Nanobody substitutions against a flavodoxin-like domain

The site on this flavodoxin-like domain-containing protein, from unclassified Porticoccaceae, poses a mixed chemical problem. Nonpolar side chains lie between a strand and a helix, bordered by glutamates, so a binder has to cover a greasy surface while accommodating the charged and polar groups around it.

Target sequence: MTIDESHLTEGMATASNIRVLFGSETGTAEEFAFDLGTALQSEDYACEVTDFDDYSSADLAAEELVIVVTSTYGNGEAPYNAEDTYTWLETEQPDLNKLSFSVCALGDTGYPAFAQAGKDFDRFLGECGAERILPRFEIDACFDESIEPFIELVKNWLSEHGARFKK

Starting nanobody (VHH): DVQLVESGGGLVQAGGSLGLSCAASGTLSNVILMGWYRQAPGKQREMVATSIRGRRATYADSAKGRFTISRDNAKNTVYLQMNSLKPEDTAVYYCNYLVLKSPTLFGHYWGQGTQVTVSS

In silico complex, binder last:
Amino acid sequence: MTIDESHLTEGMATASNIRVLFGSETGTAEEFAFDLGTALQSEDYACEVTDFDDYSSADLAAEELVIVVTSTYGNGEAPYNAEDTYTWLETEQPDLNKLSFSVCALGDTGYPAFAQAGKDFDRFLGECGAERILPRFEIDACFDESIEPFIELVKNWLSEHGARFKK
Amino acid sequence: DVQLVESGGGLVQAGGSLGLSCAASGTLSNVILMGWYRQAPGKQREMVATSIRGRRATYADSAKGRFTISRDNAKNTVYLQMNSLKPEDTAVYYCNYLVLKSPTLFGHYWGQGTQVTVSS
């Protein structure tokens, strides 16, 4: 068999995908999720940013790395677009022992149950057997905080452990 | 709890220099990241420079070659030397520390900010 250079395209070292899932009702968590995705893509990592509403919860078992970026609404509730996956994790408790994850949790200390949806996702994923790659990161809207410090932590982790995600 | 205090801000002419510092008002251990961020009126807060323990510093493109971050881990103090200042650098500058509070939780602290004003 002769291997032609024109046949050795992009498939020889296909990067594993990083899935950024966002739960947002007002758009802030969505903006932050895309900021993270853009930053990782600019470092040549394979990364897709996905609305929880466009995601099938059962696909979590096939992911290698998921980063959840989610706000909290009501009295500690998940955004409506994340409700299905939230409930699925809580009630079905799937086996996610091959998944790695991190959670960026948005909250506002002016409201009860600060960042509770993100705390819950962090706990559920850990209880389902997934491996936490970074401690949970919390963003407080009360202080006009940004996701930039979390992005730096993720990039640092990937530089040490994430070679398989590099395109 | 712990408070971060910035100092060194002020008014400076374009082309001038300022040194900022930020120190914790209490004892901190396991400080992973020390960083400088800035926010100009009507704009979002943006990263200027960050120092992750054991790594080379990271700079925003607008700061590269002009600004230098350094940290003194023994004093839990971070510095930002700003040279060749431009009117576009006018902003409130904030320091940010990230600490490992538990195996599953980062704590993070922000300072109150210090104003840097660069006159043309």

All structures here are predicted, and every binding outcome is computed from them rather than measured. Numbering runs sequentially along each chain and follows no antibody scheme.

At the start, binder T104 and F106 in CDR3 form backbone hydrogen bonds with target strand residue R136. Binder L33, L98 and F106 gather around target L153, CDR2 reaches along the same helix, and framework residues Y37 and W110 cover target P149. Each candidate makes substitutions in the best binder so far, the incumbent, and is compared with it.

The first candidate combines T to D at position 50, R to K at position 55 and F to L at position 106. Predicted affinity decreases sharply, and no reliable pose emerges. In the incumbent, F106 lies against target L134, P135, F137 and L153, while binder R55 forms a salt bridge with target E160. Leucine may cover less of that patch, and aspartate may be repelled by nearby target E152.

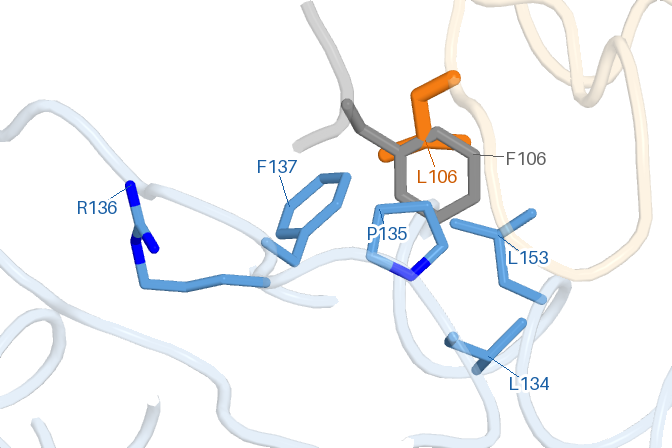
F to L at position 106 beside target L134, P135, F137 and L153, with the old side chain gray, the new one orange and target residues blue. The close-ups each come from a single predicted structure, whose polar contacts are dashed; a bond that most other predictions lack is treated as absent in the text.

With I to V at position 32, L to E at position 33 and T to I at position 58, predicted binding is greatly reduced. The complex cannot be modelled with confidence. Binder I32 and T58 only graze the target, whereas L33 in CDR1 rests on target L153. Putting a carboxylate against that leucine, on an acidic helix, is the likeliest cost.

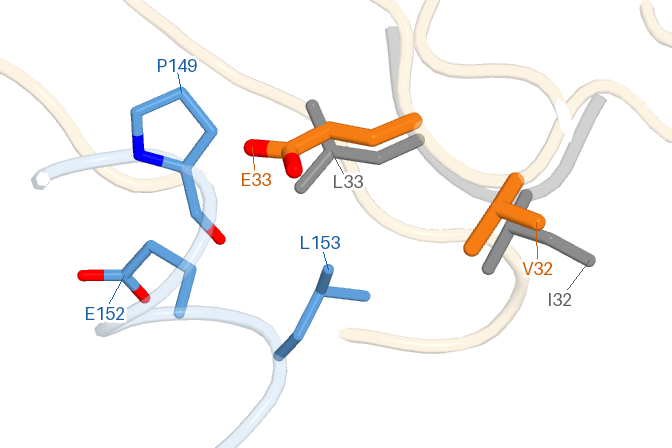
L to E at position 33 and I to V at position 32, near target P149, E152 and L153.

Pairing I to N at position 52 with L to P at position 105 causes a large drop in predicted affinity and leaves the binder's placement uncertain. Asparagine offers less nonpolar surface where binder I52 meets target E152 and N156. Proline could distort the CDR3 backbone between the residues that bond to target R136.

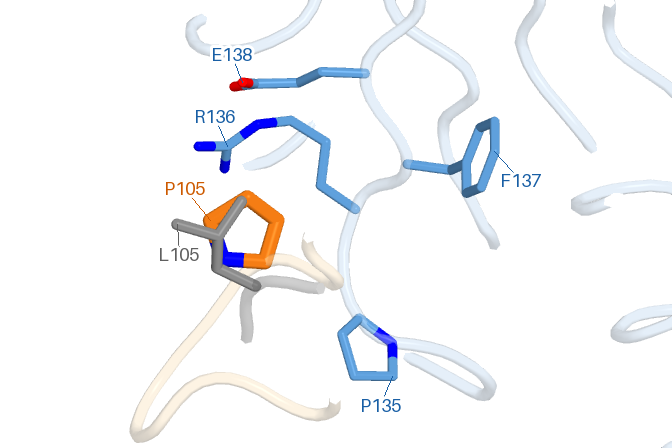
L to P at position 105 near target P135 through E138, with the variant laid onto the earlier pose.

Next come T to S at position 58 and H to N at position 108, and predicted affinity increases greatly. Binder N108 keeps the histidine's hydrogen bond to the target E138 backbone and adds contact with target F137. Framework R45 and W110 also gain contact with target S146. Position 58 stays marginal, so a better fit of the compact amide is plausible, though not isolated. Both substitutions enter the new incumbent.

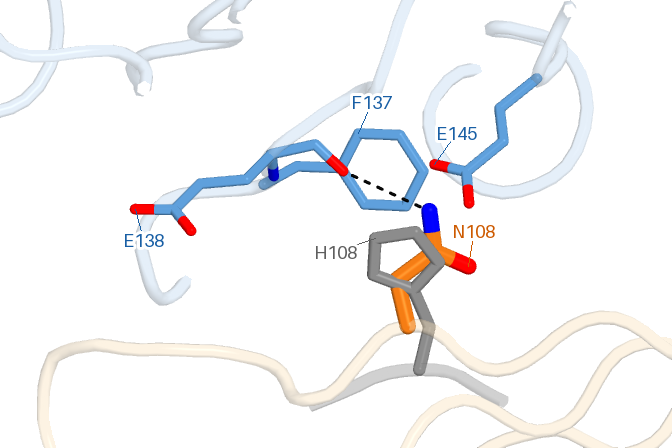
H to N at position 108, with target F137, E138 and E145.

Predicted binding is reduced by the next pair, T to N at position 50 and R to Y at position 55. Binder N50 hydrogen bonds to target E152, which threonine simply leans on. Tyrosine still touches target N156 and E160, but gives up arginine's hydrogen bond and salt bridge to them. The new bond may not repay those losses, and the incumbent stays.

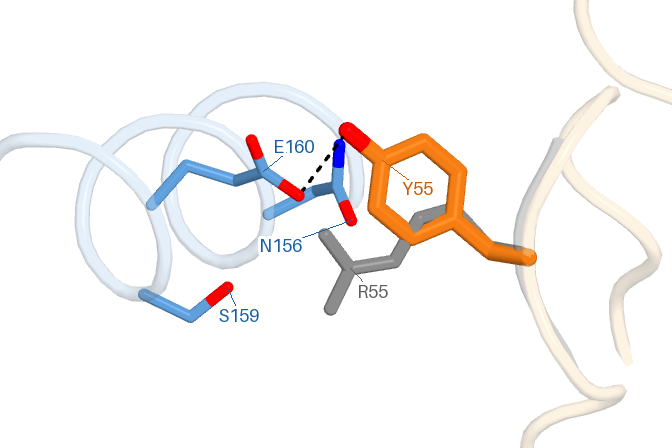
R to Y at position 55, with target N156, S159 and E160.

A candidate carrying I to K at position 52, L to F at position 98 and P to Q at position 103 has far lower predicted affinity and no dependable pose. Binder L98 sits among target F137, P149 and L153, where a phenyl ring may be too bulky. Lysine also brings charge to a position that touches target L153.

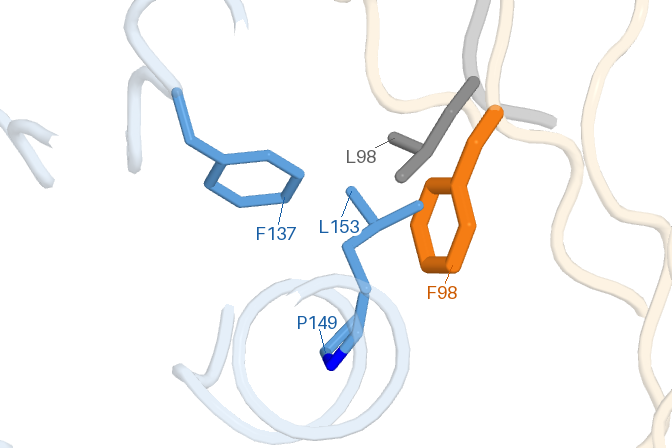
L to F at position 98, among target F137, P149 and L153.

Changing T to S at position 104, L to G at position 105 and F to P at position 106 strongly reduces predicted binding. No convincing complex results. Proline lacks both the aromatic ring and a backbone amide hydrogen, and glycine loosens the chain, so this segment probably loses its pairing with target R136 along with its nonpolar cover.

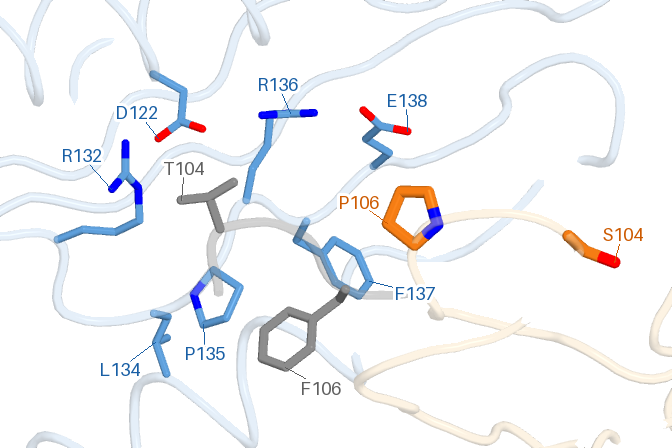
F to P at position 106 and T to S at position 104 near target R132 and L134 through E138, with the variant laid onto the earlier pose.

For S to L at position 58, L to S at position 100 and N to Y at position 108, predicted affinity falls steeply. Binder L58 reaches target E148, but binder S100 loses leucine's contact with target P135. Tyrosine retains the bond to the target E138 backbone while losing contact with F137, and binder R45 leaves target S146. This resembles the earlier histidine, suggesting that rings fit position 108 less well.

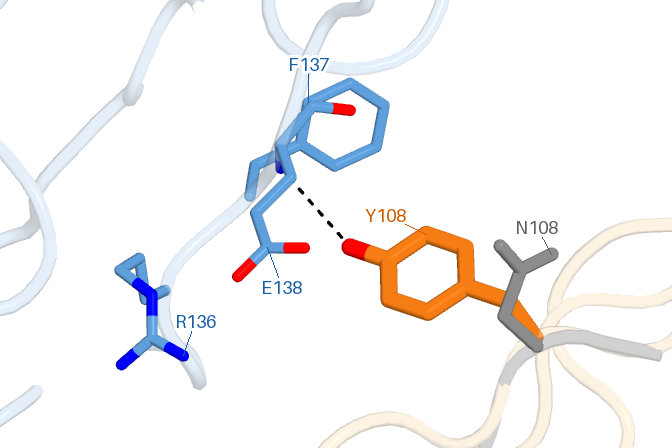
N to Y at position 108 beside target R136, F137 and E138, with the old binder laid onto the new pose.

When S to T at position 58 accompanies L to R at position 98, predicted affinity decreases. Binder T58 hydrogen bonds to target E152, and the arginine bonds to the target E138 backbone and forms a salt bridge with E145. However, position 98 loses target P149 and L153, and framework Y37 loses target E148 and P149. The added polar contacts seem not to compensate for the lost packing.

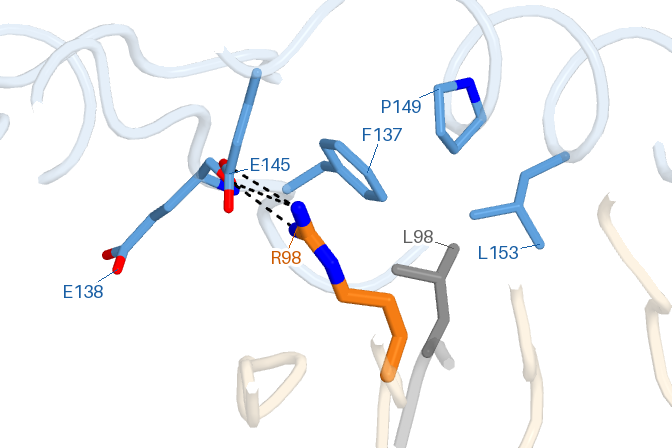
L to R at position 98, with target F137, E138, E145, P149 and L153.

The combination of L to F at position 33 and F to A at position 106 leaves predicted binding much reduced. Alanine preserves the backbone bond to target R136 but loses the ring's contacts with L134, P135, F137 and L153. Binder position 33 meanwhile shifts from target L153 to P149 and E152. Backbone pairing appears insufficient once this nonpolar patch is uncovered.

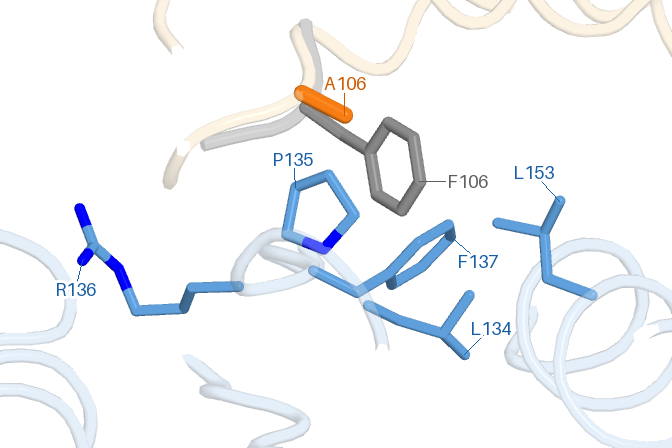
F to A at position 106, with target L134 through F137 and L153.

Another candidate makes I to F at position 52, R to K at position 56 and L to V at position 98. Predicted binding is greatly improved. Binder F52 spans target E152 as well as L153 and N156. The smaller V98 keeps target F137 and L153 while releasing P149, and binder position 56 has no lasting contact either way. Broader helix coverage and an easier central fit may both contribute. This becomes the incumbent.

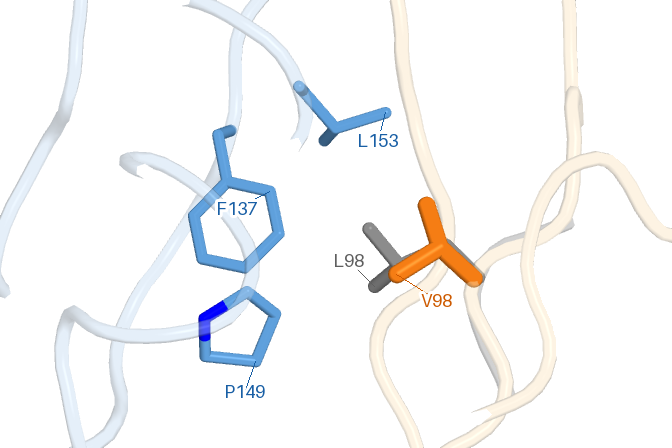
L to V at position 98, among target F137, P149 and L153.

After V to I at position 31, I to V at position 32 and T to I at position 104, predicted binding is essentially unchanged. Neither new CDR1 residue holds a target contact. Binder I104 touches target R132 and bonds to R136 just as threonine does, as expected for a bond made by backbone atoms. Framework Q44 gains a hydrogen bond to target D35 without evident benefit, and the incumbent is kept.

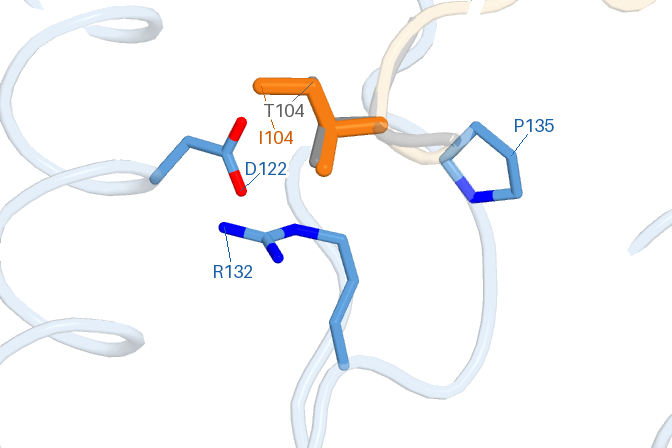
T to I at position 104, near target D122, R132 and P135.

Substituting T to S at position 50, F to Y at position 52 and L to I at position 105 leaves predicted affinity about level. Tyrosine keeps only target N156, and isoleucine loses target E138. In exchange, binder S50 and K56 hydrogen bond to target E152 and N156 respectively, and binder L33 touches more of the helix. These shifts may cancel, and none is carried forward.

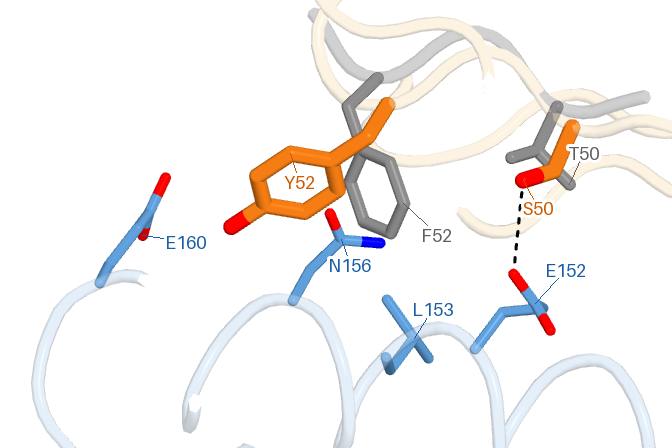
F to Y at position 52 and T to S at position 50, with target E152, L153, N156 and E160.

With F to L at position 52, R to G at position 55 and T to I at position 104, predicted binding again hardly changes. Leucine touches only target N156, and glycine removes arginine's links to target N156 and E160. Binder K56 now bonds to N156 and binder L33 reaches target P149, perhaps compensating. The salt bridge is thus dispensable in this setting, though the incumbent remains.

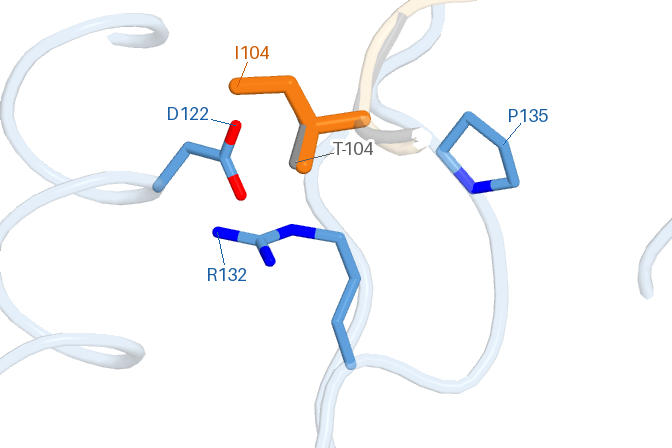
T to I at position 104, shown with target D122, R132 and P135.

Taking F to I at position 52, V to L at position 98 and L to G at position 105 produces a large decrease in predicted affinity. Isoleucine loses target E152 and L153, while leucine regains P149. Glycine only brushes the strand, and its binder neighbours T104 and F106 lose target R132 and L134 respectively. The two reversions and a looser CDR3 could each be responsible.

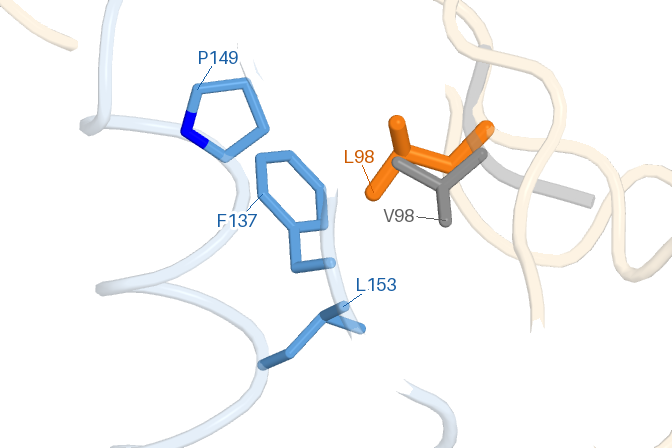
V to L at position 98, among target F137, P149 and L153.

Together, L to M at position 33, L to I at position 105 and F to M at position 106 reduce predicted binding. Binder M33 spreads across target P149, E152 and L153, but binder M106 misses target L134, I105 makes only glancing contact, and V98 loses target L153. Flexible methionine seems an incomplete replacement for the ring, although its effect is not isolated.

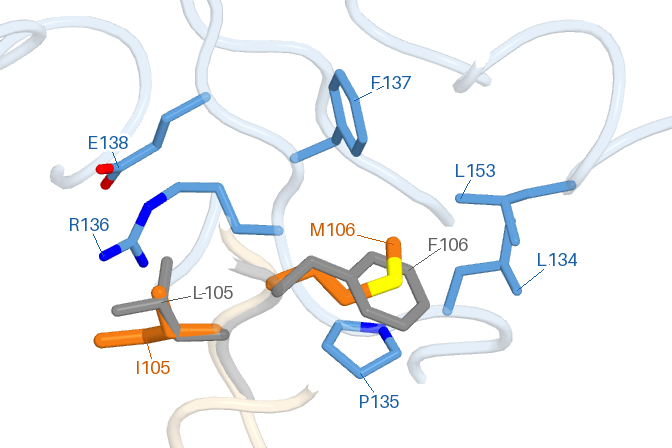
F to M at position 106 and L to I at position 105, with target L134 through E138 and L153.

On their own, V to I at position 31 and I to V at position 32 leave predicted affinity about the same. Only a faint touch between binder I32 and target L153 disappears, and the incumbent stands. Since the same pair behaves alike with isoleucine at position 104, that substitution also appears neutral.

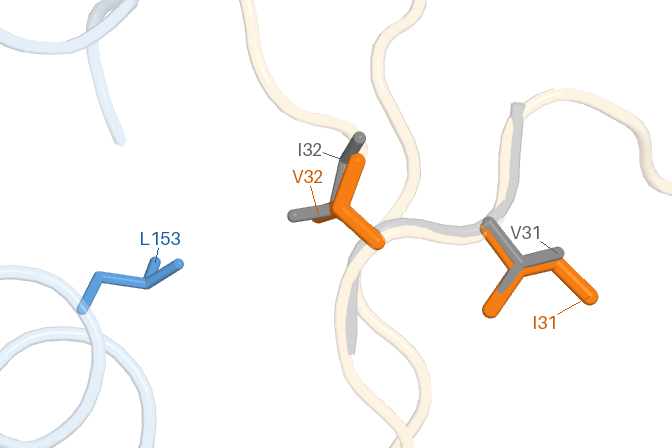
I to V at position 32 and V to I at position 31, near target L153.

The best design overall carries F52, K56, S58, V98 and N108. Its modelled interface is confident, and its predicted binding is greatly improved over the start.

Final sequence: DVQLVESGGGLVQAGGSLGLSCAASGTLSNVILMGWYRQAPGKQREMVATSFRGRKASYADSAKGRFTISRDNAKNTVYLQMNSLKPEDTAVYYCNYVVLKSPTLFGNYWGQGTQVTVSS

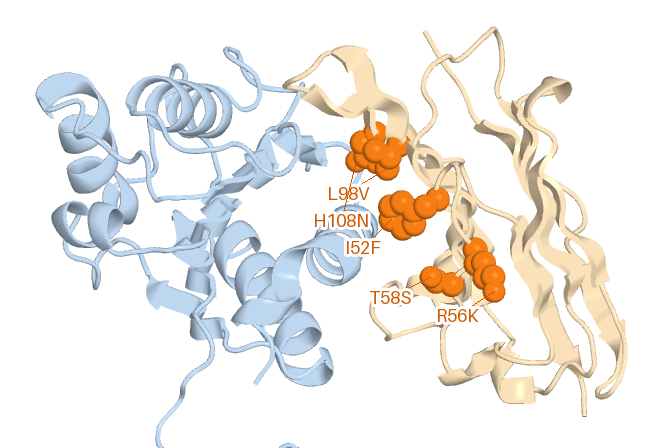
The whole final complex, with the target pale blue, the binder pale orange and side chains that differ from the start as orange spheres.

The predictions favor a binder that pairs CDR3 with the target strand and covers the adjoining nonpolar patch. Phenylalanine at binder position 106 does both, supported by leucines at 33, 100 and 105. Position 104 accepts threonine or isoleucine. Position 98 suits a compact aliphatic residue against target F137 and L153, and position 108 a small amide that bonds to target E138 and, in the final model, E145. Along the helix, binder position 52 suits a sizeable hydrophobic side chain, with phenylalanine, tyrosine and leucine comparable in the combinations tried. Framework Y37, R45 and W110 extend the interface over target E145, S146, E148 and P149.

The predictions disfavor candidates with charge at binder positions 33, 52 or 98, a ring at 98, glycine or proline at 105, or a smaller residue at 106, although each warning comes from combined substitutions. Extra hydrogen bonds and salt bridges to the surrounding glutamates are not expected to repay the loss of central nonpolar contact.